Client: How does an antibody grip a surface that mixes greasy side chains, exposed backbone and charged groups? The target is the regulator of nucleoside diphosphate kinase from Pseudomonadota.

Target: MTRQPTLTIARPDVERLETLIARSDADLSALENEIARAQVVEPEDMPADVIGMNSTARFIDDVTGATHTFTLVFPQDADIAAGRISILAPVGSALLGLSVGQTIDWPGPAGRTLQLRVLAVTPQSTHSAS

Starting Fv: VH: QVQLQESGPGLVKPSETLSLTCTVSGFSHLYDFVHWVRQAPGKGLEWLGVIYTTYAKGYNTPFTSRLTISVDTSKNQFSLKLSSVTAADTAVYYCARFDFLGDGHWGQGTLVTVSS VL: EIVLTQSPDFQSVTPKEKVTITCRASQSAGNNLHWYQQKPDQSPKLLIKHVSTLQSGIPSRFSGSGSGTDFTLTINSLEAEDAATYYCQQYDFSRLTFGQGTKLEIK

Folding the sequences together gives this model.
């Protein structure tokens, strides 16, 4: 029996994501639907092992053993040379809400499916900002 | 099967802008990264920057003020512009596509000479 | 960002010698470390992918090993055609990083 992960989002991020989606000309209905199903929490209640906005996640490709690190950000903060991936990118929107131990699949070159597993999450340190 | 081909002028005058295109076929814009790399005569390989279609890009620190990488998705073309060139920018320029597995495909490279 | 430092920068070698080239990363590269060969006036050629996976058509005298921050390319019984410059290269989705290169010449 496989349990689907519950998408958990901090309240300020829900509001900002909804504003971002409303301003975008792109079809973001998949991301919008996931947010609509989300469990909304206060920032201090975000699970430490769940990918949220401004969190950093490490992934492993179980086939090659290669590891990769992304920080999931809003578009204005995107800088791929620094590993910061926009929530609007396909890989970015697919990462939101995943927890340590979960996998995602996406199409790769030559018809291959890439399978990446979340090894670690470093959440944004929002509590220290107050 | 990914194929990449660089094109642009072979000669550029100092202080002008070097402009190159990379035409890519057999490639998924949604999941692959396109990089630019150069090699000055007798020197090592130097990474210039990367673009992830329209979603993100990044530049190597020495080039942040002079380099622009862009994409025209309607033509499957990636562009590099390097402003204010000098003789130090003479090099073979490559575009390359990489995926999350580290599978990379390189173009053949194009020599650009900066000379007055 | 990760910095790759190769050693040696240059080596003059005798045919049939065993040659070892090292690549040290400033932080862990995981398995994202690759080796390229470049002969004069040619494009770089991938030899070894993901530390130790020998690419098709590459002679079995080439091998790679290492982990974390320390990686090695080995040429067992060097042949004259192996005179070239060798680069280690790291890829982590968003950035390509190259070592400075190791030039091998035949004595």
């Amino acid at each position: 029996m496989t349990r689907q992960p519950t998408l958990t989002i901090a309240r300020p991020d829900v509001e900002r994501l909804e504003t971002l989606i409303a301003r975008s000309d792109a079809d973001l209905s998949a991301l919008e639907n996931e947010i609509a199903r989300a469990q909304v929490v206060e920032p201090e209640d975000m699970p430490a092992d769940v990918i949220g906005m401004n969190s950093t996640a490490r992934f492993i490709d179980d086939v090659t053993g290669a590891t990769h690190t992304f920080t999931l950000v809003f578009p204005q903060d995107a800088d791929i040379a620094a590993g910061r991936i926009s929530i609007l990118a396909p890989v970015g929107s697919a990462l939101l809400g995943l927890s340590v131990g979960q996998t995602i699949d996406w199409p790769g070159p030559a018809g291959r499916t890439l399978q990446l597993r979340v090894l670690a999450v470093t959440p944004q340190s929002t509590h220290s900002a107050s | 099967q990914v194929q990449l081909q660089e094109s642009g002028p072979g000669l550029v005058k100092p202080s002008e802008t070097l402009s190159l295109t990379c035409t890519v076929s057999g490639f998924s814009h949604l999941y692959d990264f396109v990089h630019w790399v150069r090699q000055a005569p007798g020197k090592g390989l130097e990474w210039l920057g990367v673009i992830y279609t329209t979603y993100a890009k990044g530049y190597n620190t020495p080039f942040t003020s002079r380099l622009t990488i862009s994409v025209d998705t309607s033509k499957n073309q990636f562009s590099l512009k390097l402003s204010s060139v000098t003789a130090a920018d003479t090099a073979v320029y490559y575009c390359a596509r990489f995926d999350f597995l580290g599978d990379g495909h390189w173009g053949q490279g194009t020599l650009v000479t900066v000379s007055s | 960002e990760i910095v790759l430092t190769q050693s040696p920068d240059f080596q003059s070698v005798t045919p049939k010698e065993k040659v070892t080239i090292t690549c040290r990363a400033s932080q862990s590269a995981g398995n994202n470390l690759h080796w390229y060969q470049q002969k004069p006036d040619q494009s770089p050629k991938l030899l070894i992918k993901h530390v130790s996976t020998l690419q098709s058509g590459i002679p079995s005298r080439f091998s790679g090993s290492g982990s974390g921050t320390d990686f090695t390319l080995t040429i067992n019984s060097l042949e004259a055609e192996d005179a070239a410059t060798y680069y280690c290269q790291q890829y982590d989705f968003s950035r390509l990083t190259f070592g400075q290169g190791t030039k091998l010449e035949i004595k």

Consultant: It has to match shape while repaying polar groups for the water they lose. All structures and binding effects here are computed, not measured. HC and LC mark the binder's heavy and light chains, other residues are the target's, and numbering is sequential along each chain.

Client: Is it a worse binder after HC Y31->F, HC Y55->N and LC N31->V?

Consultant: Yes, it is predicted to bind worse, so the start remains our baseline, the best design so far. There, HC Y31 rests on target W106 and P107, HC Y55 covers L88 through P90, and LC N31 hydrogen-bonds to the T64 backbone. Valine's side chain cannot make that bond, but the variant has no reliable structure, and no single substitution can be blamed.

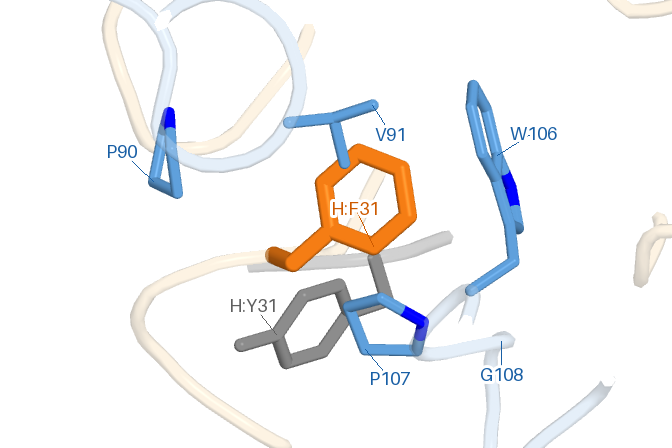
HC Y31->F near target W106 and P107, with the old side chain gray, the new one orange and target residues blue. Only one of the repeated predictions is pictured each time, with dashes for its possible hydrogen bonds; a bond that most other predictions lack is treated as absent in the text.

Client: Weaker or stronger with HC Y31->F, HC F33->Y and LC D92->E?

Consultant: Weaker, by prediction. In the baseline, HC F33 lies against target I80, while LC D92 only grazes T67 through T69. An added hydroxyl may suit the nonpolar I80 poorly, though the new contacts are too uncertain to tell.

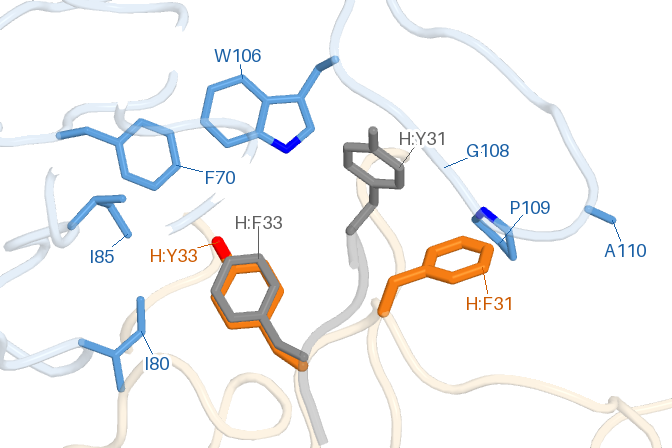
HC Y31->F and HC F33->Y with target F70, I80 and W106.

Client: Briefly, what do HC K57->L, HC F100->M and LC N32->H do to binding?

Consultant: They are predicted to impair it. The original residues hydrogen-bond to target I80, H68 and T67 respectively, and HC F100 also meets V91 and W106. Losing its ring may matter, but this variant cannot be placed with confidence.

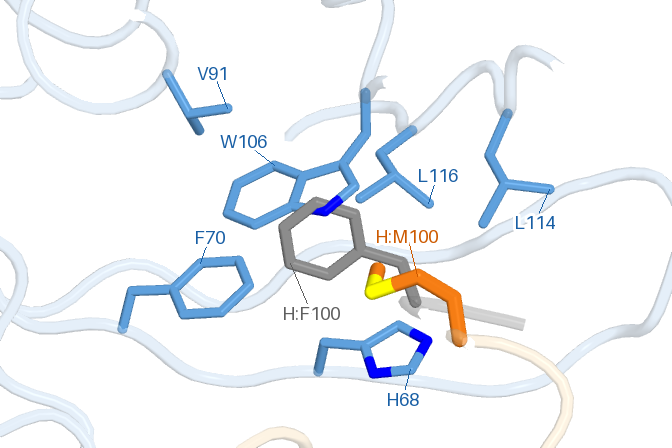
HC F100->M among target H68, V91 and W106.

Client: Is the variant with HC Y31->W, HC G58->Y and LC N32->I worse at binding?

Consultant: Yes, it is modelled as worse. Tyrosine adds bulk where HC G58 skims target D79 through A81, and isoleucine lacks the amide that LC N32 offers the T67 backbone. Without a dependable pose, both are only possible causes.

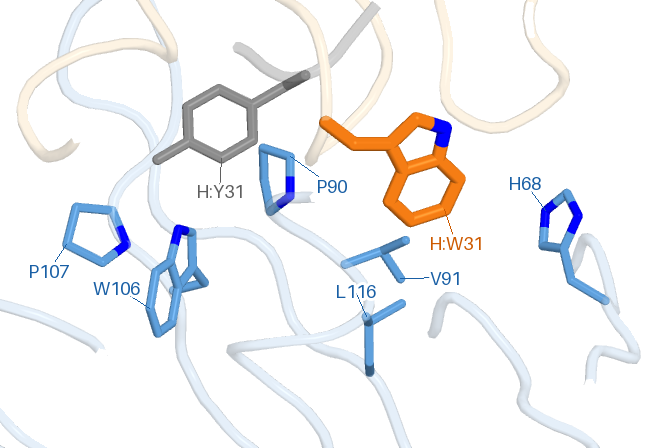
HC Y31->W near target P90, W106 and P107.

Client: Frankly, are HC F100->L, LC N31->S and LC F93->Y bad news?

Consultant: Yes, predicted binding suffers. This step alters the rings against target V91 and W106 and against H68 and F70, and shortens the partner of the T64 backbone. Where the new side chains settle is unresolved.

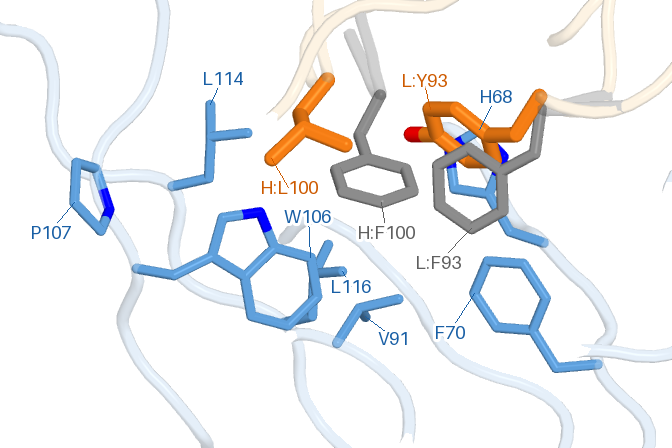
HC F100->L and LC F93->Y, laid onto the earlier design's pose, near target H68, F70 and W106.

Client: Is HC Y31->N alone expected to increase affinity?

Consultant: No, little change is expected, and the baseline stays. Asparagine only brushes target W106 and P107, and HC L30 leaves P90. Meanwhile LC F93 picks up I80 and LC S94 picks up A81, which may compensate.

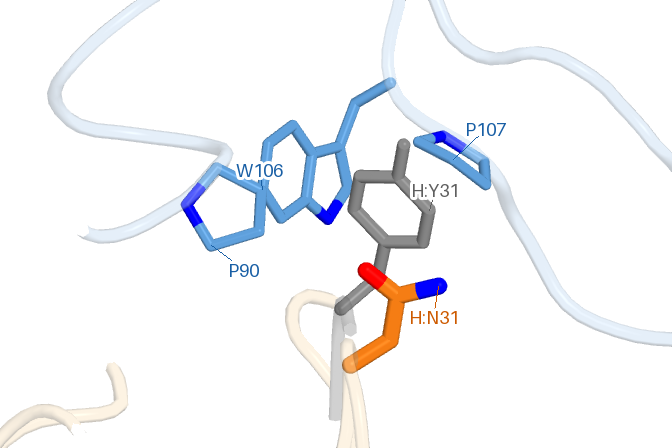
HC Y31->N beside target P90, W106 and P107.

Client: Is it a worse binder after HC Y55->R?

Consultant: Yes, it is computed to bind worse. This CDR-H2 tyrosine covers target L88, A89 and P90, a nonpolar stretch that probably suits a ring better than a flexible, charged chain. The arginine's own placement is uncertain.

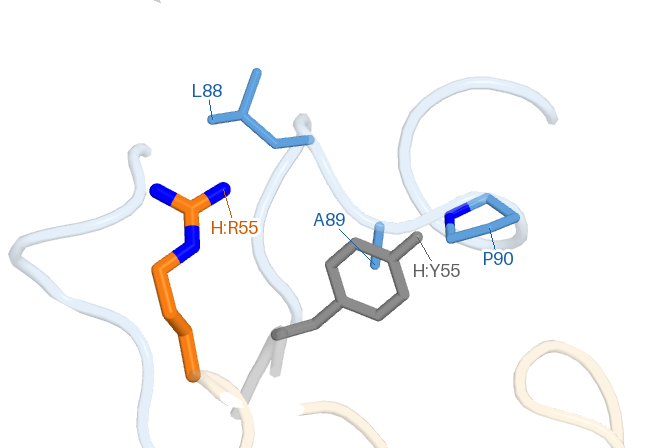
HC Y55->R, laid onto the earlier design's pose, beside target L88, A89 and P90.

Client: Weaker or stronger with HC L101->Y?

Consultant: Stronger in the prediction, so it becomes the baseline. The CDR-H3 leucine touches target D61 and L114. Tyrosine lies along G108, P109, R112 and L114 and hydrogen-bonds to the backbone of T113 and L114. A broad ring with a polar tip apparently outweighs the loss of HC F100's backbone bond to H68.

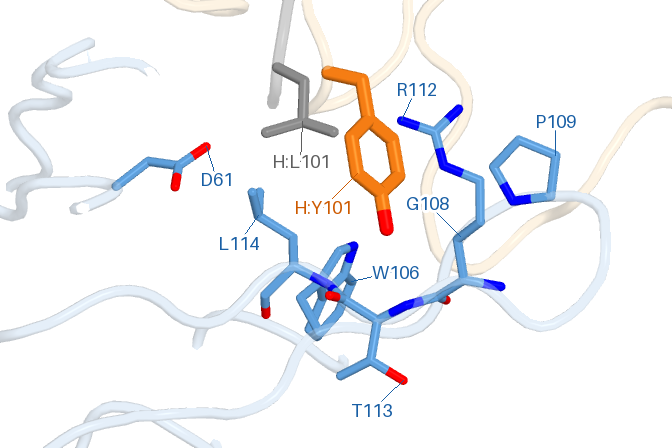
HC L101->Y with target P109, R112, T113 and L114.

Client: Briefly, LC G30->D and binding?

Consultant: A predicted improvement, and it is carried forward. The CDR-L1 glycine hardly reaches target T67. Aspartate rests against it, hydrogen-bonds to it and forms a salt bridge with R58, so the gain plausibly comes from giving those polar groups a partner.

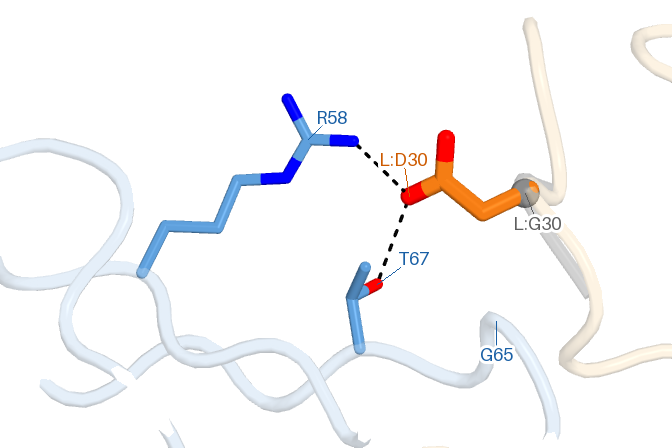
LC G30->D with target R58, G65 and T67.

Client: Is the HC D103->Y variant worse at binding than the baseline?

Consultant: Yes, far worse by prediction. The CDR-H3 aspartate forms a salt bridge with target R112, whereas the uncharged, bulkier tyrosine finds no lasting contact.

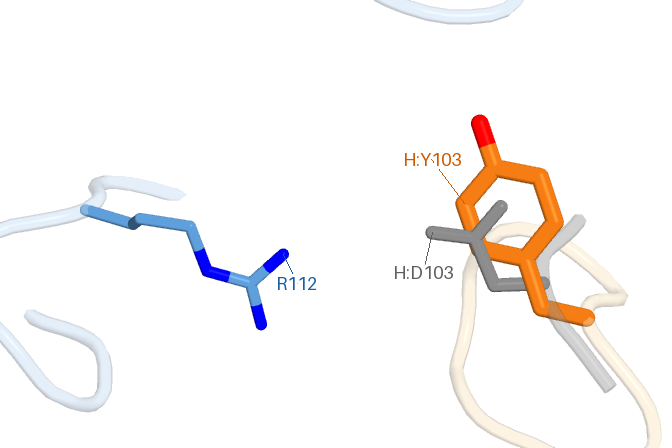
HC D103->Y and target R112.

Client: Frankly, are HC F100->L, LC D92->E and LC F93->L bad news?

Consultant: No, predicted binding rises, and all three are kept. HC L100 retains target H68, W106 and L114 but gives up F70 and V91. LC L93 keeps F70 and trades T69, I80 and I85 for W106, which HC F33 now also meets. LC E92 stays peripheral, and HC D103 loses its salt bridge. These contacts do not readily explain the gain.

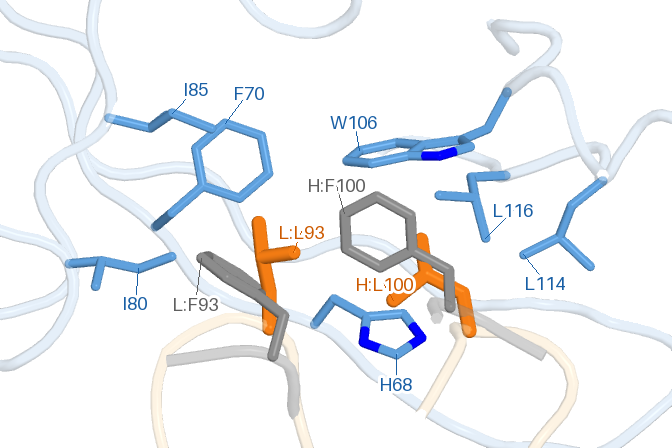
HC F100->L and LC F93->L among target H68, F70, W106 and L114.

Client: Are HC L30->V, LC D30->S and LC N31->T expected to increase affinity?

Consultant: No, a large decrease is expected. HC V30 loses hold of target P90, and LC S30 forfeits the R58 salt bridge and T67 hydrogen bond. LC T31 bonds to the backbone of G65 and A66 instead of T64. The earlier gain from LC D30 makes its removal a likely contributor.

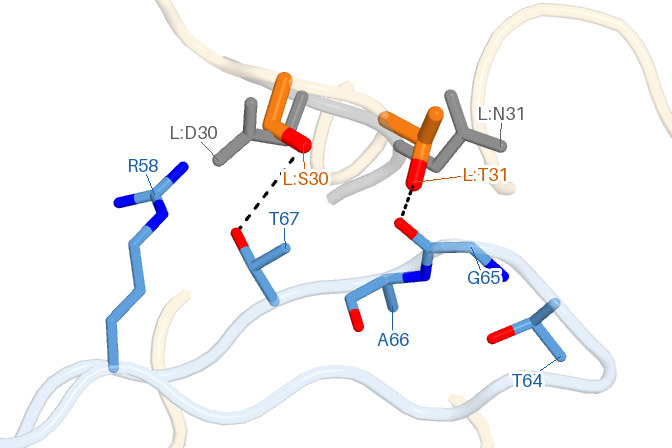
LC N31->T and LC D30->S near target R58 and T64 through T67.

Client: Is it a worse binder after LC E92->D?

Consultant: Yes, it is modelled to bind worse, so glutamate stays. Either acid only grazes target T67 and H68, leaving direct contacts uninformative. Elsewhere, HC Y101 shifts a backbone bond from L114 to G108, and HC D103 regains R112, but LC K49 also approaches that arginine, possibly adding repulsion.

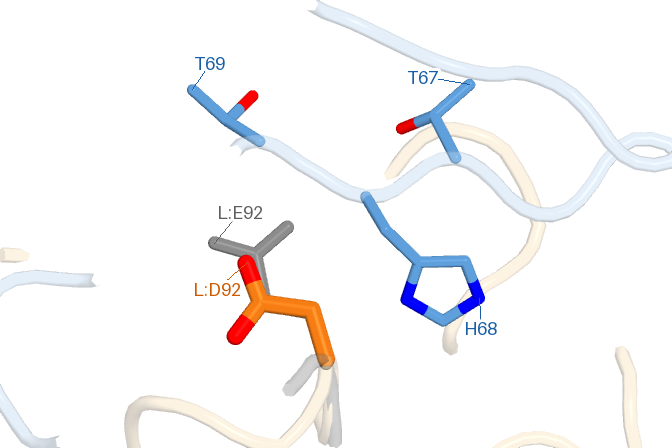
LC E92->D beside target T67, H68 and T69.

Client: Weaker or stronger with HC A56->G, HC L100->F and LC L93->I?

Consultant: Stronger, as computed, making this the baseline. The restored HC F100 ring adds target F70 and V91 to H68, W106 and L114. LC I93 keeps F70 but releases W106. HC G56 eases off I80, while HC Y52 gains I80 and a bond to the V91 backbone, and HC W47 reaches A81. The neighbours may fit together better, but credit belongs to the set.

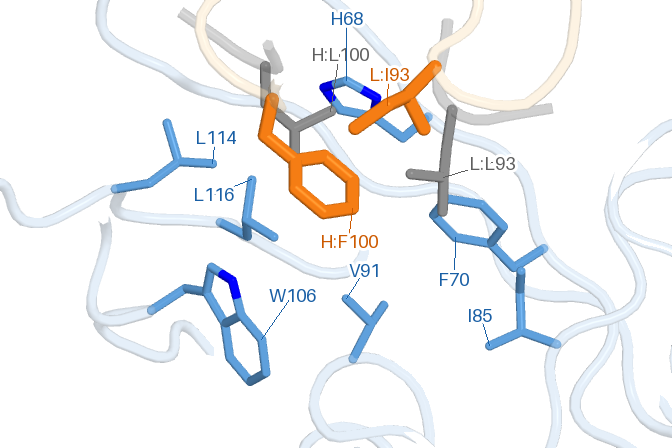
HC L100->F and LC L93->I among target H68, F70, V91 and W106.

Client: Briefly, HC Y101->W and binding?

Consultant: No appreciable effect is predicted, so tyrosine stays. In this baseline it lies against target R112 and L114. Tryptophan adds G108, P109 and T113, yet the wider coverage brings no evident benefit.

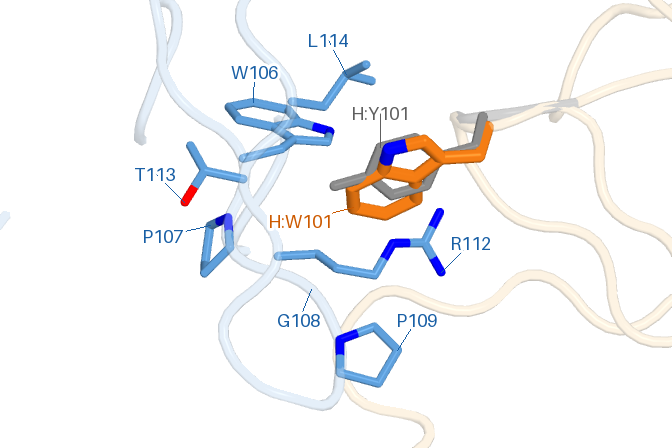
HC Y101->W with target G108, P109, R112 and L114.

Client: Is the HC D103->R variant worse at binding?

Consultant: Yes, far worse in the prediction. Aspartate now only skirts target R112, but arginine puts a positive charge close to it, suggesting repulsion. HC Y52 also loses its V91 bond, and HC F100 loses F70 while regaining a backbone bond to H68.

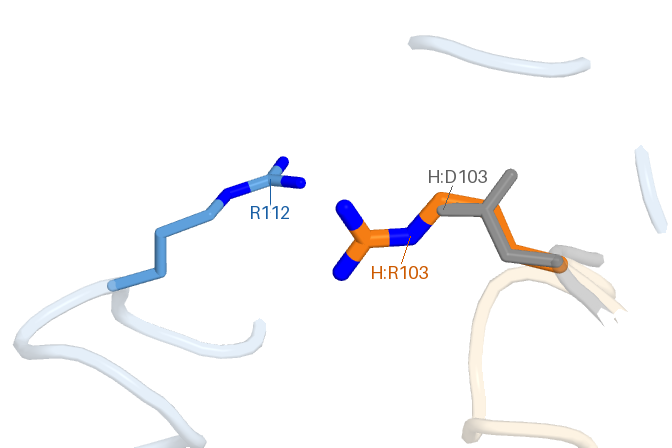
HC D103->R and target R112.

Client: Which design comes out best overall?

Consultant: The one carrying HC A56->G, HC L101->Y, LC G30->D, LC D92->E and LC F93->I. It is predicted to bind far better than the start, with a confidently modelled interface.

Its sequence: VH: QVQLQESGPGLVKPSETLSLTCTVSGFSHLYDFVHWVRQAPGKGLEWLGVIYTTYGKGYNTPFTSRLTISVDTSKNQFSLKLSSVTAADTAVYYCARFDFYGDGHWGQGTLVTVSS VL: EIVLTQSPDFQSVTPKEKVTITCRASQSADNNLHWYQQKPDQSPKLLIKHVSTLQSGIPSRFSGSGSGTDFTLTINSLEAEDAATYYCQQYEISRLTFGQGTKLEIK

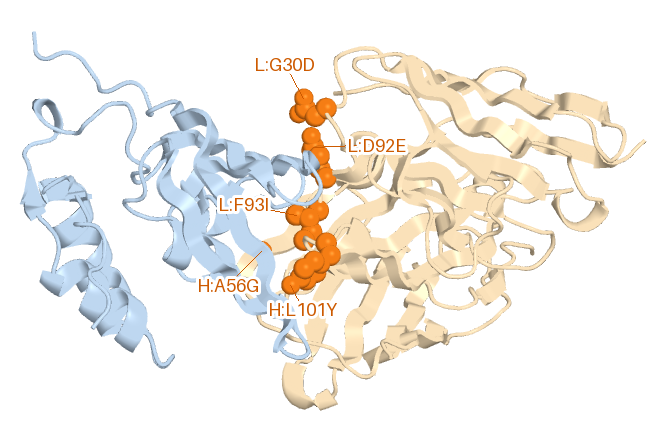
The whole final complex, with the target pale blue, the binder pale orange and side chains that differ from the start as orange spheres.

Client: So what does this target want from a binder?

Consultant: The predictions favor a nonpolar, largely aromatic centre: HC F100 against target H68, F70, V91, W106 and L114, HC Y52 and HC Y55 around A89, and tyrosine or tryptophan at HC 101 beside R112 and L114. LC I93 adds packing on F70, while HC F33 and HC V50 cover I80.

Around that centre, they favor acids facing the target's arginines, LC D30 at R58 and HC D103 near R112, and glutamate over aspartate at LC 92. HC K57, LC N31, LC N32 and LC R95 supply hydrogen bonds to the target's backbone. They argue against arginine at HC 55, and most strongly against arginine or tyrosine at HC 103 and the combined replacement of HC L30, LC D30 and LC N31.